The target was a polymerase nucleotidyl transferase domain-containing protein from Arthrobacter, and the sequence used may represent a single domain of it. Its site combined a hydrophobic helical patch with neighbouring strands and loops that carried charged side chains.

Target sequence: MRLVKKLANINRIESVAVFASVARGEERADSDVDLLVRPNPEASLFDLAQFAEDMEELLGHPVDVVSRRGLDSVRDRNILSEALEL

Starting minibinder of 85 residues: MSRREKRILKLVALAARINIKEKEPDPIYITREQLKEHFQNEDFQKEVLDYLKKIDVDVENFKKYFEDETMDELVEIAFKYLNQQ

All structures and outcomes below are predictions from modelled complexes, not measurements. At the start, the binder's first helix lay across target Leu45, Phe46, Leu48 and Ala49 and extended basic side chains to target Glu53 and Asp64, while its third helix also covered target Leu45 and Phe46. Each trial was built on, and compared with, the best design so far. Residues belong to the binder unless marked as the target's.

Trial 1 combined Arg7Tyr, Leu14Asn, Ile18Ala and Lys54Tyr. Arg7 had formed a salt bridge with target Glu53, Leu14 had touched target Ala49 and Glu53, Ile18 had rested on target Leu45, Leu48 and Ala49, and Lys54 had lain near target Arg12. The variant ranked far lower and could not be placed reliably on the target. Loss of nonpolar surface from the first helix was one likely cause.

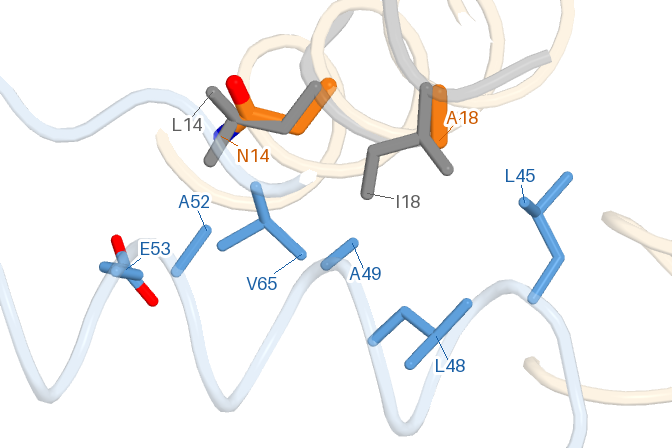
Ile18Ala and Leu14Asn laid onto the earlier pose, with old side chains in gray, new ones in orange and target residues, including Leu45, Leu48 and Ala49, in blue. These views use one predicted model apiece and draw its polar contacts as dashes; some don't hold up in repeat predictions, and the text doesn't count them.

Trial 2 introduced Arg7Leu, Ala15Ser, Ile18Pro and Lys21Tyr. Ala15 and Ile18 had sat on the hydrophobic patch, while Arg7 and Lys21 had paired with target Glu53 and Asp64, respectively. The set was predicted to destabilize the complex severely, and no dependable binding mode emerged. Proline lacks a backbone hydrogen-bond donor and may have distorted the helix, compounding the removal of charged partners.

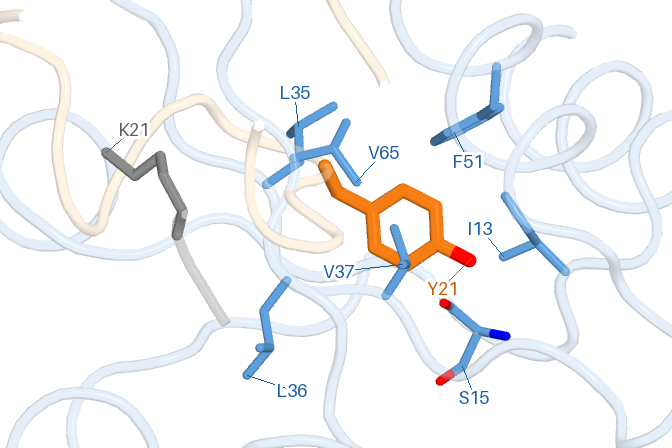
Lys21Tyr superimposed on the earlier pose, with target Leu35, Phe51 and Val65.

Trial 3 made the replacements Val12Ile, Lys21Arg and Leu49Phe. Val12 had touched target Phe46, Lys21 had paired with target Asp64, and Leu49 had no persistent target contact. This design ranked higher, and all three replacements were carried forward. Ile12 stayed on target Phe46, Phe49 remained outside the interface, and Arg21 bridged target Asp34 and Asp64 while leaning on target Val66. Elsewhere, Arg17 settled against target Asp64 and Pro25 against target Arg75. Arginine's broad guanidinium group probably suited the adjacent carboxylates, although its effect was not isolated.

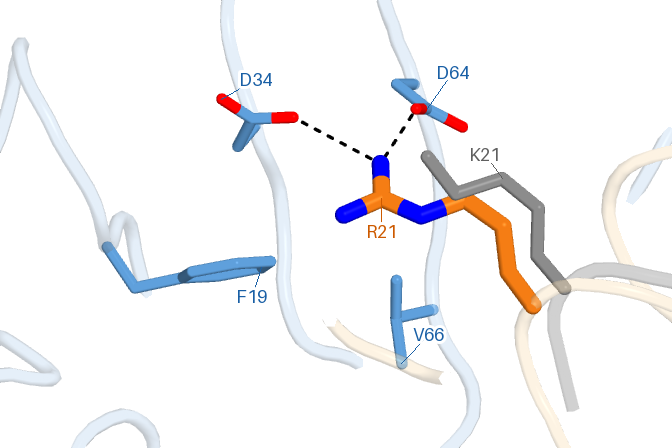
Lys21Arg with target Phe19, Asp34, Asp64 and Val66.

Trial 4 combined Asn19Gln, Pro27Val, Ile28Arg and Glu47Gln. Asn19 had touched target Leu45, and Glu47 had contacted target Leu45 and Phe46, hydrogen-bonding to the former's backbone. Neither loop residue, Pro27 or Ile28, had a steady partner. The replacements were predicted to stabilize the complex and were all retained. Arg28 formed a salt bridge with target Asp34, Gln19 stayed on target Leu45, and Val27 made no lasting contact. The new charge pair may have outweighed the faint contacts of Gln47 and the separation of Pro25 from target Arg75.

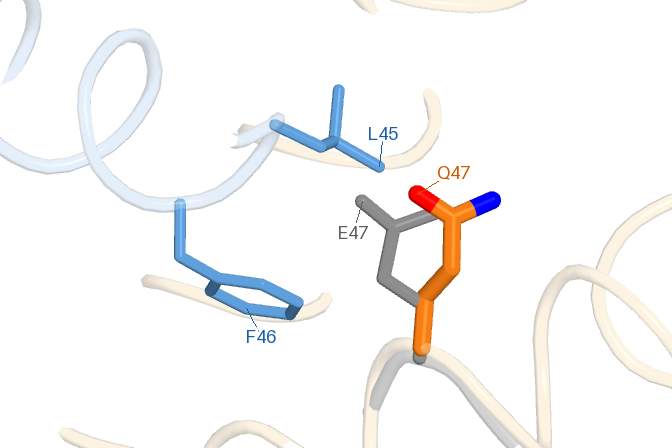
Glu47Gln with target Leu45 and Phe46.

Trial 5 tested Arg21Phe, Phe44Tyr and Tyr51Lys. Arg21 had bridged the target's aspartates, while Phe44 and Tyr51 in the third helix had covered target Leu45 and Phe46, respectively. The design ranked much lower. Tyr44 and Lys51 kept those partners, but Phe21 held only target Val66. Ile12 also left target Phe46, and Arg17 lost its hydrogen bond to the backbone of target Val63. The missing salt bridges probably contributed.

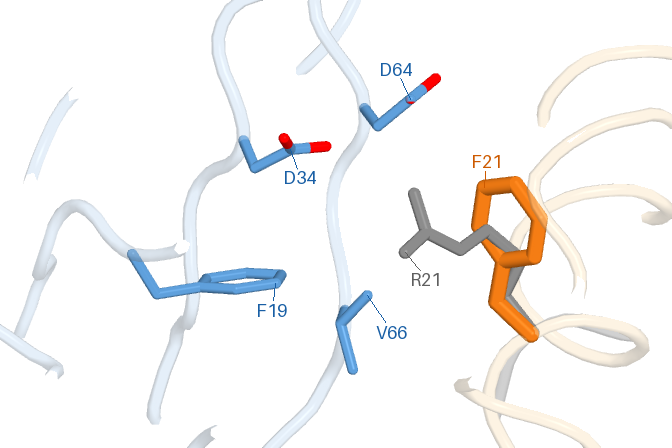
Arg21Phe with target Asp34, Asp64 and Val66.

In trial 6, Leu11Glu, Ile18Val and Tyr51Glu were made together. Leu11 had touched target Phe46, Ala49 and Glu53, Ile18 had spanned the hydrophobic patch and target Val65, and Tyr51 had covered target Phe46. A large destabilization was predicted, and the binder's position was uncertain. Carboxylates were probably costly to bury beside target Phe46, and Glu11 may also have repelled target Glu53.

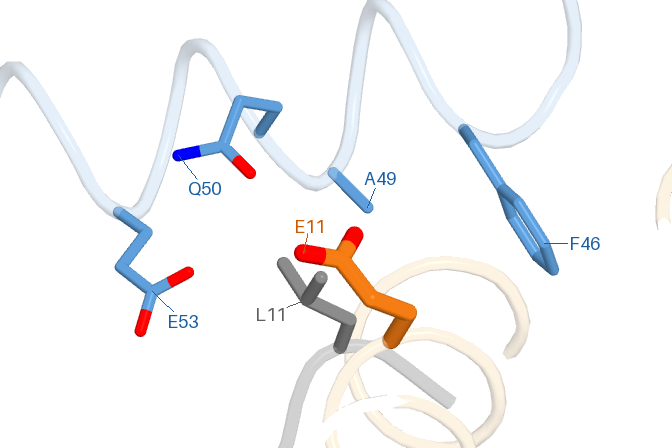
Leu11Glu with target Phe46, Ala49 and Glu53.

Trial 7 introduced Ile18Phe, Gln19Met and Pro25Tyr. Ile18 had nestled among target Leu45, Leu48, Ala49 and Val65, with Gln19 on target Leu45 and Pro25 on target Leu71. It ranked far below the best design so far. Met19 kept its partner and Tyr25 added target Val66 and Ile79, but Phe18 lost target Leu45 and Arg17 lost its hydrogen bond to target Val63. The bulkier ring at position 18 may have shifted the helix.

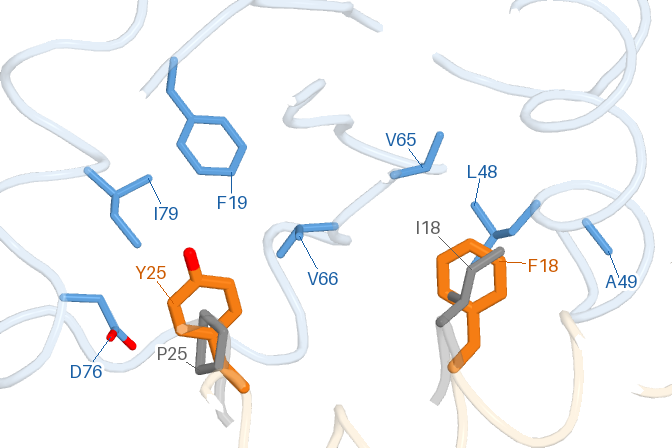
Ile18Phe and Pro25Tyr with target Leu48, Val65, Val66 and Ile79.

Trial 8 changed the first helix through Arg7Leu, Leu11Phe, Arg17Gln and Lys23Glu. Arg7 had paired with target Glu53, Leu11 had lain on the hydrophobic patch, Arg17 had engaged target Val63 and Asp64, and Lys23 had grazed target Arg75. These replacements were predicted to destabilize the complex greatly, leaving no trustworthy arrangement. Removing positive charge opposite an acidic surface was a plausible cause.

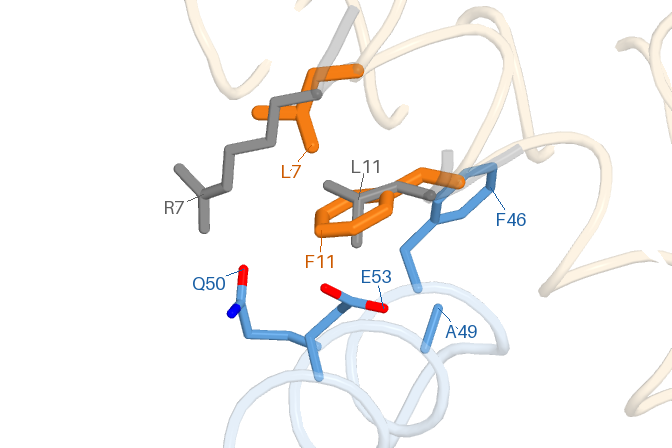
Leu11Phe and Arg7Leu with target Phe46, Gln50 and Glu53.

Trial 9 comprised Ile18Glu, Phe44Met and Tyr51Leu, all at residues that had covered the hydrophobic patch. The variant ranked far lower, and its contacts could not be assigned. Glu18 would have faced nonpolar side chains that could not offset its charge, and losing the aromatic rings may have added to the cost.

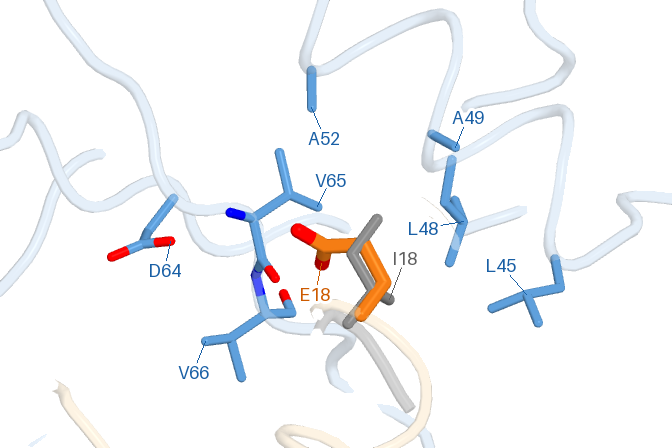
Ile18Glu overlaid on the earlier pose, with target Leu45, Leu48 and Val65.

Trial 10 tested Lys10His, Ile12Leu and Ile18Tyr. Lys10 had brushed target Glu53 and Glu56, Ile12 had touched target Phe46, and Ile18 had sat between the target's helix and strand. The complex was predicted to be much less stable, with no well-defined geometry. Tyrosine was perhaps too large and polar for the space that Ile18 had filled.

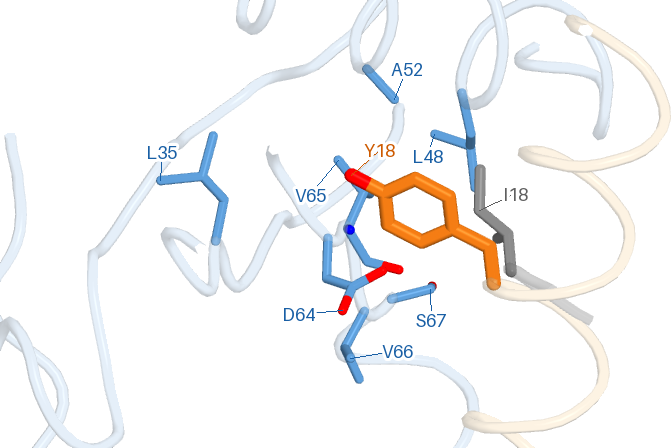
Ile18Tyr laid onto the earlier pose, with target Leu48, Ala52 and Val65.

Trial 11 paired Arg21Lys with Arg28Ser. Both arginines had formed salt bridges with target Asp34, and Arg21 had also engaged target Asp64 and Val66. The design ranked lower. Lys21 retained target Asp64 and Val66, but neither it nor Ser28 reached target Asp34. Together with trials 3 and 4, this suggested that pairing with that aspartate was useful.

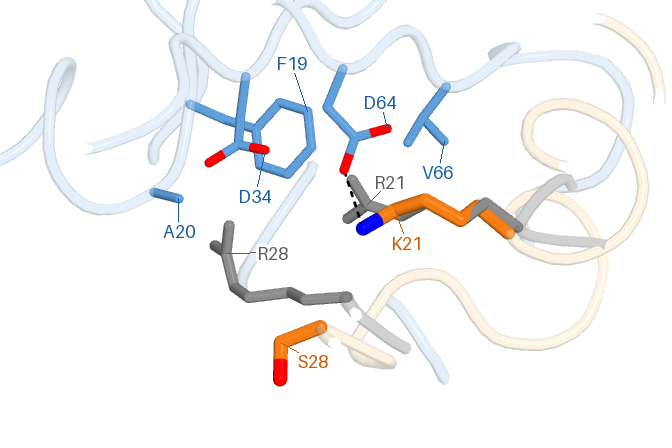
Arg21Lys and Arg28Ser with target Asp34, Asp64 and Val66.

Trial 12 combined Arg21Asp, Glu22Met, Asp26Glu and Tyr51Asn. Arg21 had bridged the target's aspartates, Glu22 had rested on target Ser67 and Gly70, Asp26 had skimmed target Ile79, and Tyr51 had covered target Phe46. The result ranked far lower and lacked a reliable placement. Asp21 probably turned attraction into repulsion, while Asn51 offered little nonpolar surface.

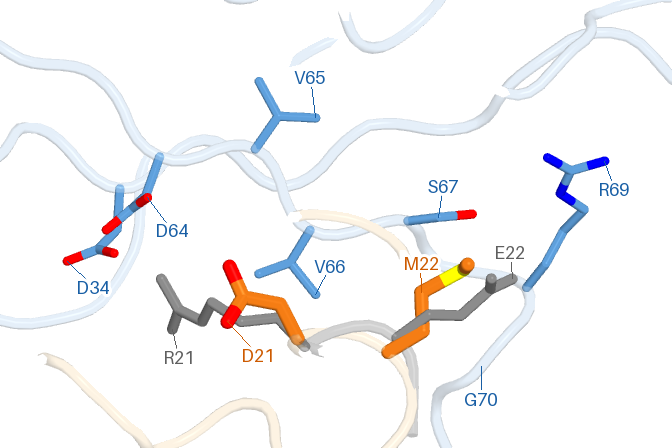
Arg21Asp and Glu22Met superimposed on the earlier pose, with target Asp34, Asp64 and Ser67.

Trial 13 made Gln19Met, Arg21Asn and Glu22Leu near the end of the first helix. Gln19 had touched target Leu45, Arg21 the target's aspartates, and Glu22 target Ser67 and Gly70. Strong destabilization was predicted, and the interface was left unresolved. The short, neutral Asn21 could not reproduce the salt bridges, which likely explained part of the decline.

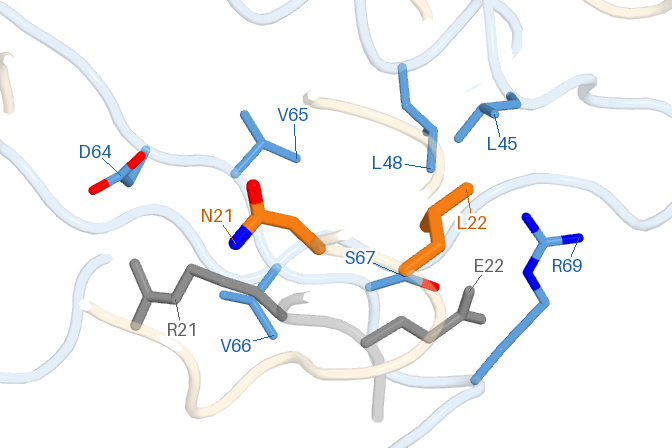
Arg21Asn and Glu22Leu overlaid on the earlier pose, with target Asp64, Val66 and Ser67.

Trial 14 introduced Arg17Lys, Glu22Lys, Tyr51Met and Lys54Pro. Arg17 had engaged target Val63 and Asp64, Glu22 target Ser67 and Gly70, and Tyr51 target Phe46, while Lys54 had sat near the like charge of target Arg12. The variant ranked much lower. Lys17 kept the salt bridge but not the backbone hydrogen bond, Lys22 held only target Gly70, and Met51 stayed on target Phe46 as Ile12 left it. These losses, perhaps with helix strain from Pro54, may have outweighed any relief of charge repulsion.

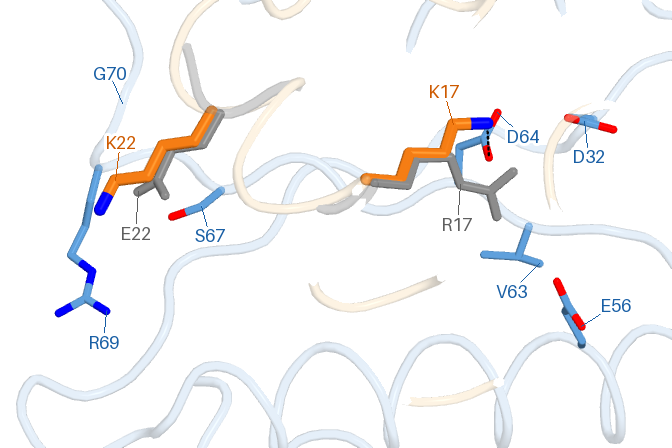
Glu22Lys and Arg17Lys with target Val63, Asp64, Ser67 and Gly70.

Trial 15 comprised Lys10Glu, Gln19Met, Glu22His and Lys23Tyr. Lys10 had lightly touched target Glu53 and Glu56, as Lys23 had target Arg75. Gln19 had rested on target Leu45, and Glu22 on target Ser67 and Gly70. The set was predicted to destabilize the complex. Met19 and Tyr23 preserved the earlier contacts, His22 met target Arg69 and Gly70, and Glu10 had no steady partner. Charge reversal near the target's glutamates was a possible cause.

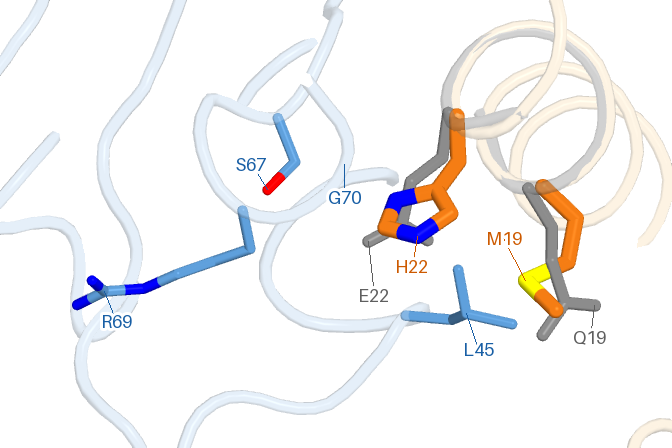
Glu22His and Gln19Met with target Leu45, Arg69 and Gly70.

Trial 16 tested Arg7Asn, Ile18Tyr, Arg28Val and Phe44Ile. Arg7 and Arg28 had paired with target Glu53 and Asp34, respectively, and Ile18 and Phe44 had both touched target Leu45. It ranked far lower, with no convincing docked structure. Lost charge pairs and crowding at position 18 could each have contributed.

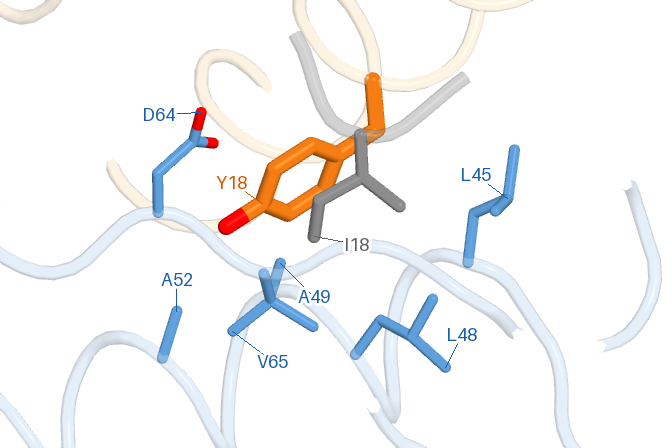
Ile18Tyr with target Leu45, Leu48, Ala49 and Val65.

Trial 17 paired His38Ile in the second helix with Glu73Lys in the fifth. Neither original residue had consistently touched the target. The design ranked higher and became the best design so far. The new residues also stayed outside the interface, and Leu14 lost its contact with target Glu53, so the contacts did not explain the gain.

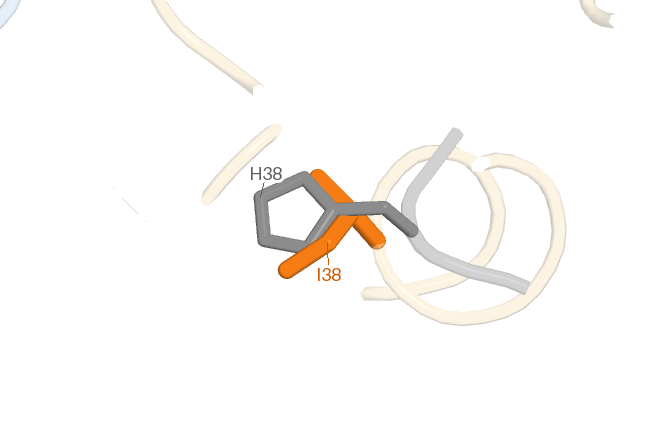
His38Ile, with no target residue near enough to be drawn.

Trial 18 combined Leu11Met, Ile18Gln, Phe44Leu and Tyr51Ser. Leu11 and Tyr51 had shared target Phe46, while Ile18 and Phe44 had shared target Leu45. The replacements were predicted to destabilize the complex sharply, and the binder's orientation was uncertain. Polar Gln18 and small Ser51 probably left the hydrophobic patch poorly covered.

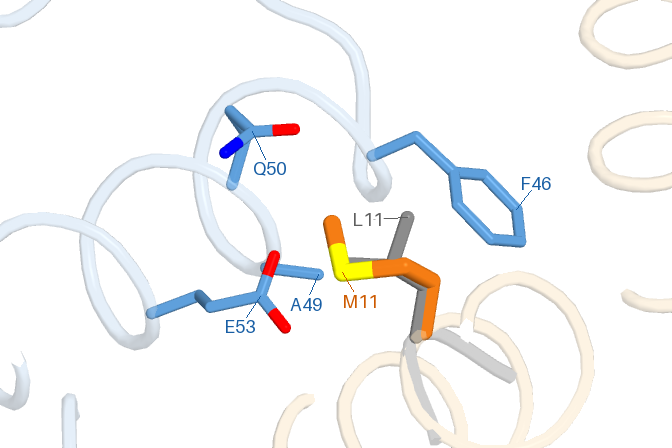
Leu11Met laid onto the earlier pose, with target Phe46, Ala49 and Glu53.

Trial 19 introduced Arg17Tyr and Gln85Trp. Arg17 had hydrogen-bonded to the backbone of target Val63 and paired with target Asp64, whereas the terminal Gln85 had no regular partner. The variant ranked far lower. Tyr17 hydrogen-bonded to target Asp64, as did Glu22 to target Ser67, and Trp85 lay against target Glu56. However, Ile18 lost target Val65 and Arg21 lost its bridge to target Asp34, suggesting that Arg17 had helped to position its neighbours.

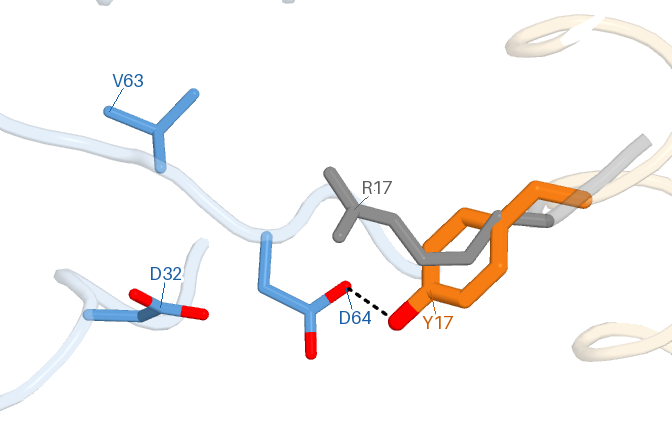
Arg17Tyr with target Asp32, Val63 and Asp64.

The best design overall came from trial 17 and ranked far higher than the start, with a confidently predicted interface. It carried Val12Ile, Asn19Gln, Lys21Arg, Pro27Val, Ile28Arg, His38Ile, Glu47Gln, Leu49Phe and Glu73Lys.

Final sequence: MSRREKRILKLIALAARIQIREKEPDVRYITREQLKEIFQNEDFQKQVFDYLKKIDVDVENFKKYFEDETMDKLVEIAFKYLNQQ

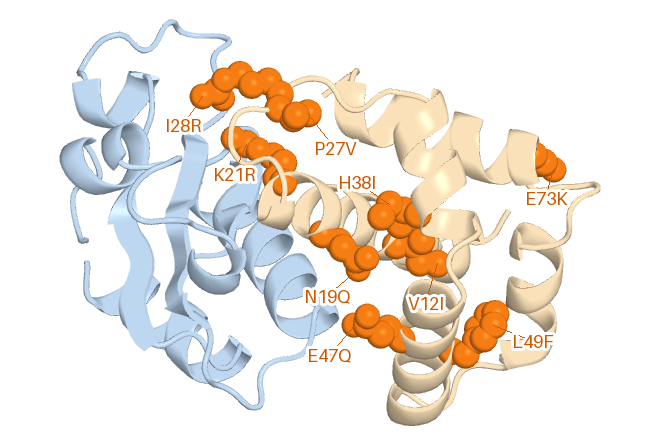
The final complex, with the target in pale blue, the binder in pale orange and side chains that differ from the start as orange spheres.

The predictions favored close nonpolar coverage of target Leu45, Phe46, Leu48 and Ala49, supplied by Leu11, Ile12, Leu14, Ala15 and Ile18 in the first helix and Phe44, Val48 and Tyr51 in the third. Around this core they favored basic residues facing the target's acids: Arg17 at target Asp64 and the backbone of target Val63, Arg21 between target Asp34 and Asp64, and Arg28 at target Asp34. In the final model, Arg7 and Lys10 also paired with target Glu53 and Glu56, respectively, and Glu22 rested on target Ser67 and Gly70.

Because replacements always came in groups, preferences at single positions remained inferences. Position 18 appeared to need an aliphatic side chain of isoleucine's size, since every variant with a smaller, aromatic or polar residue there ranked far lower. The predictions also disfavored acidic residues over the hydrophobic patch or opposite the target's carboxylates, proline within interface helices, loss of the aromatic rings at positions 44 and 51, and peripheral contacts gained at the expense of those made by Arg17, Ile18 and Arg21.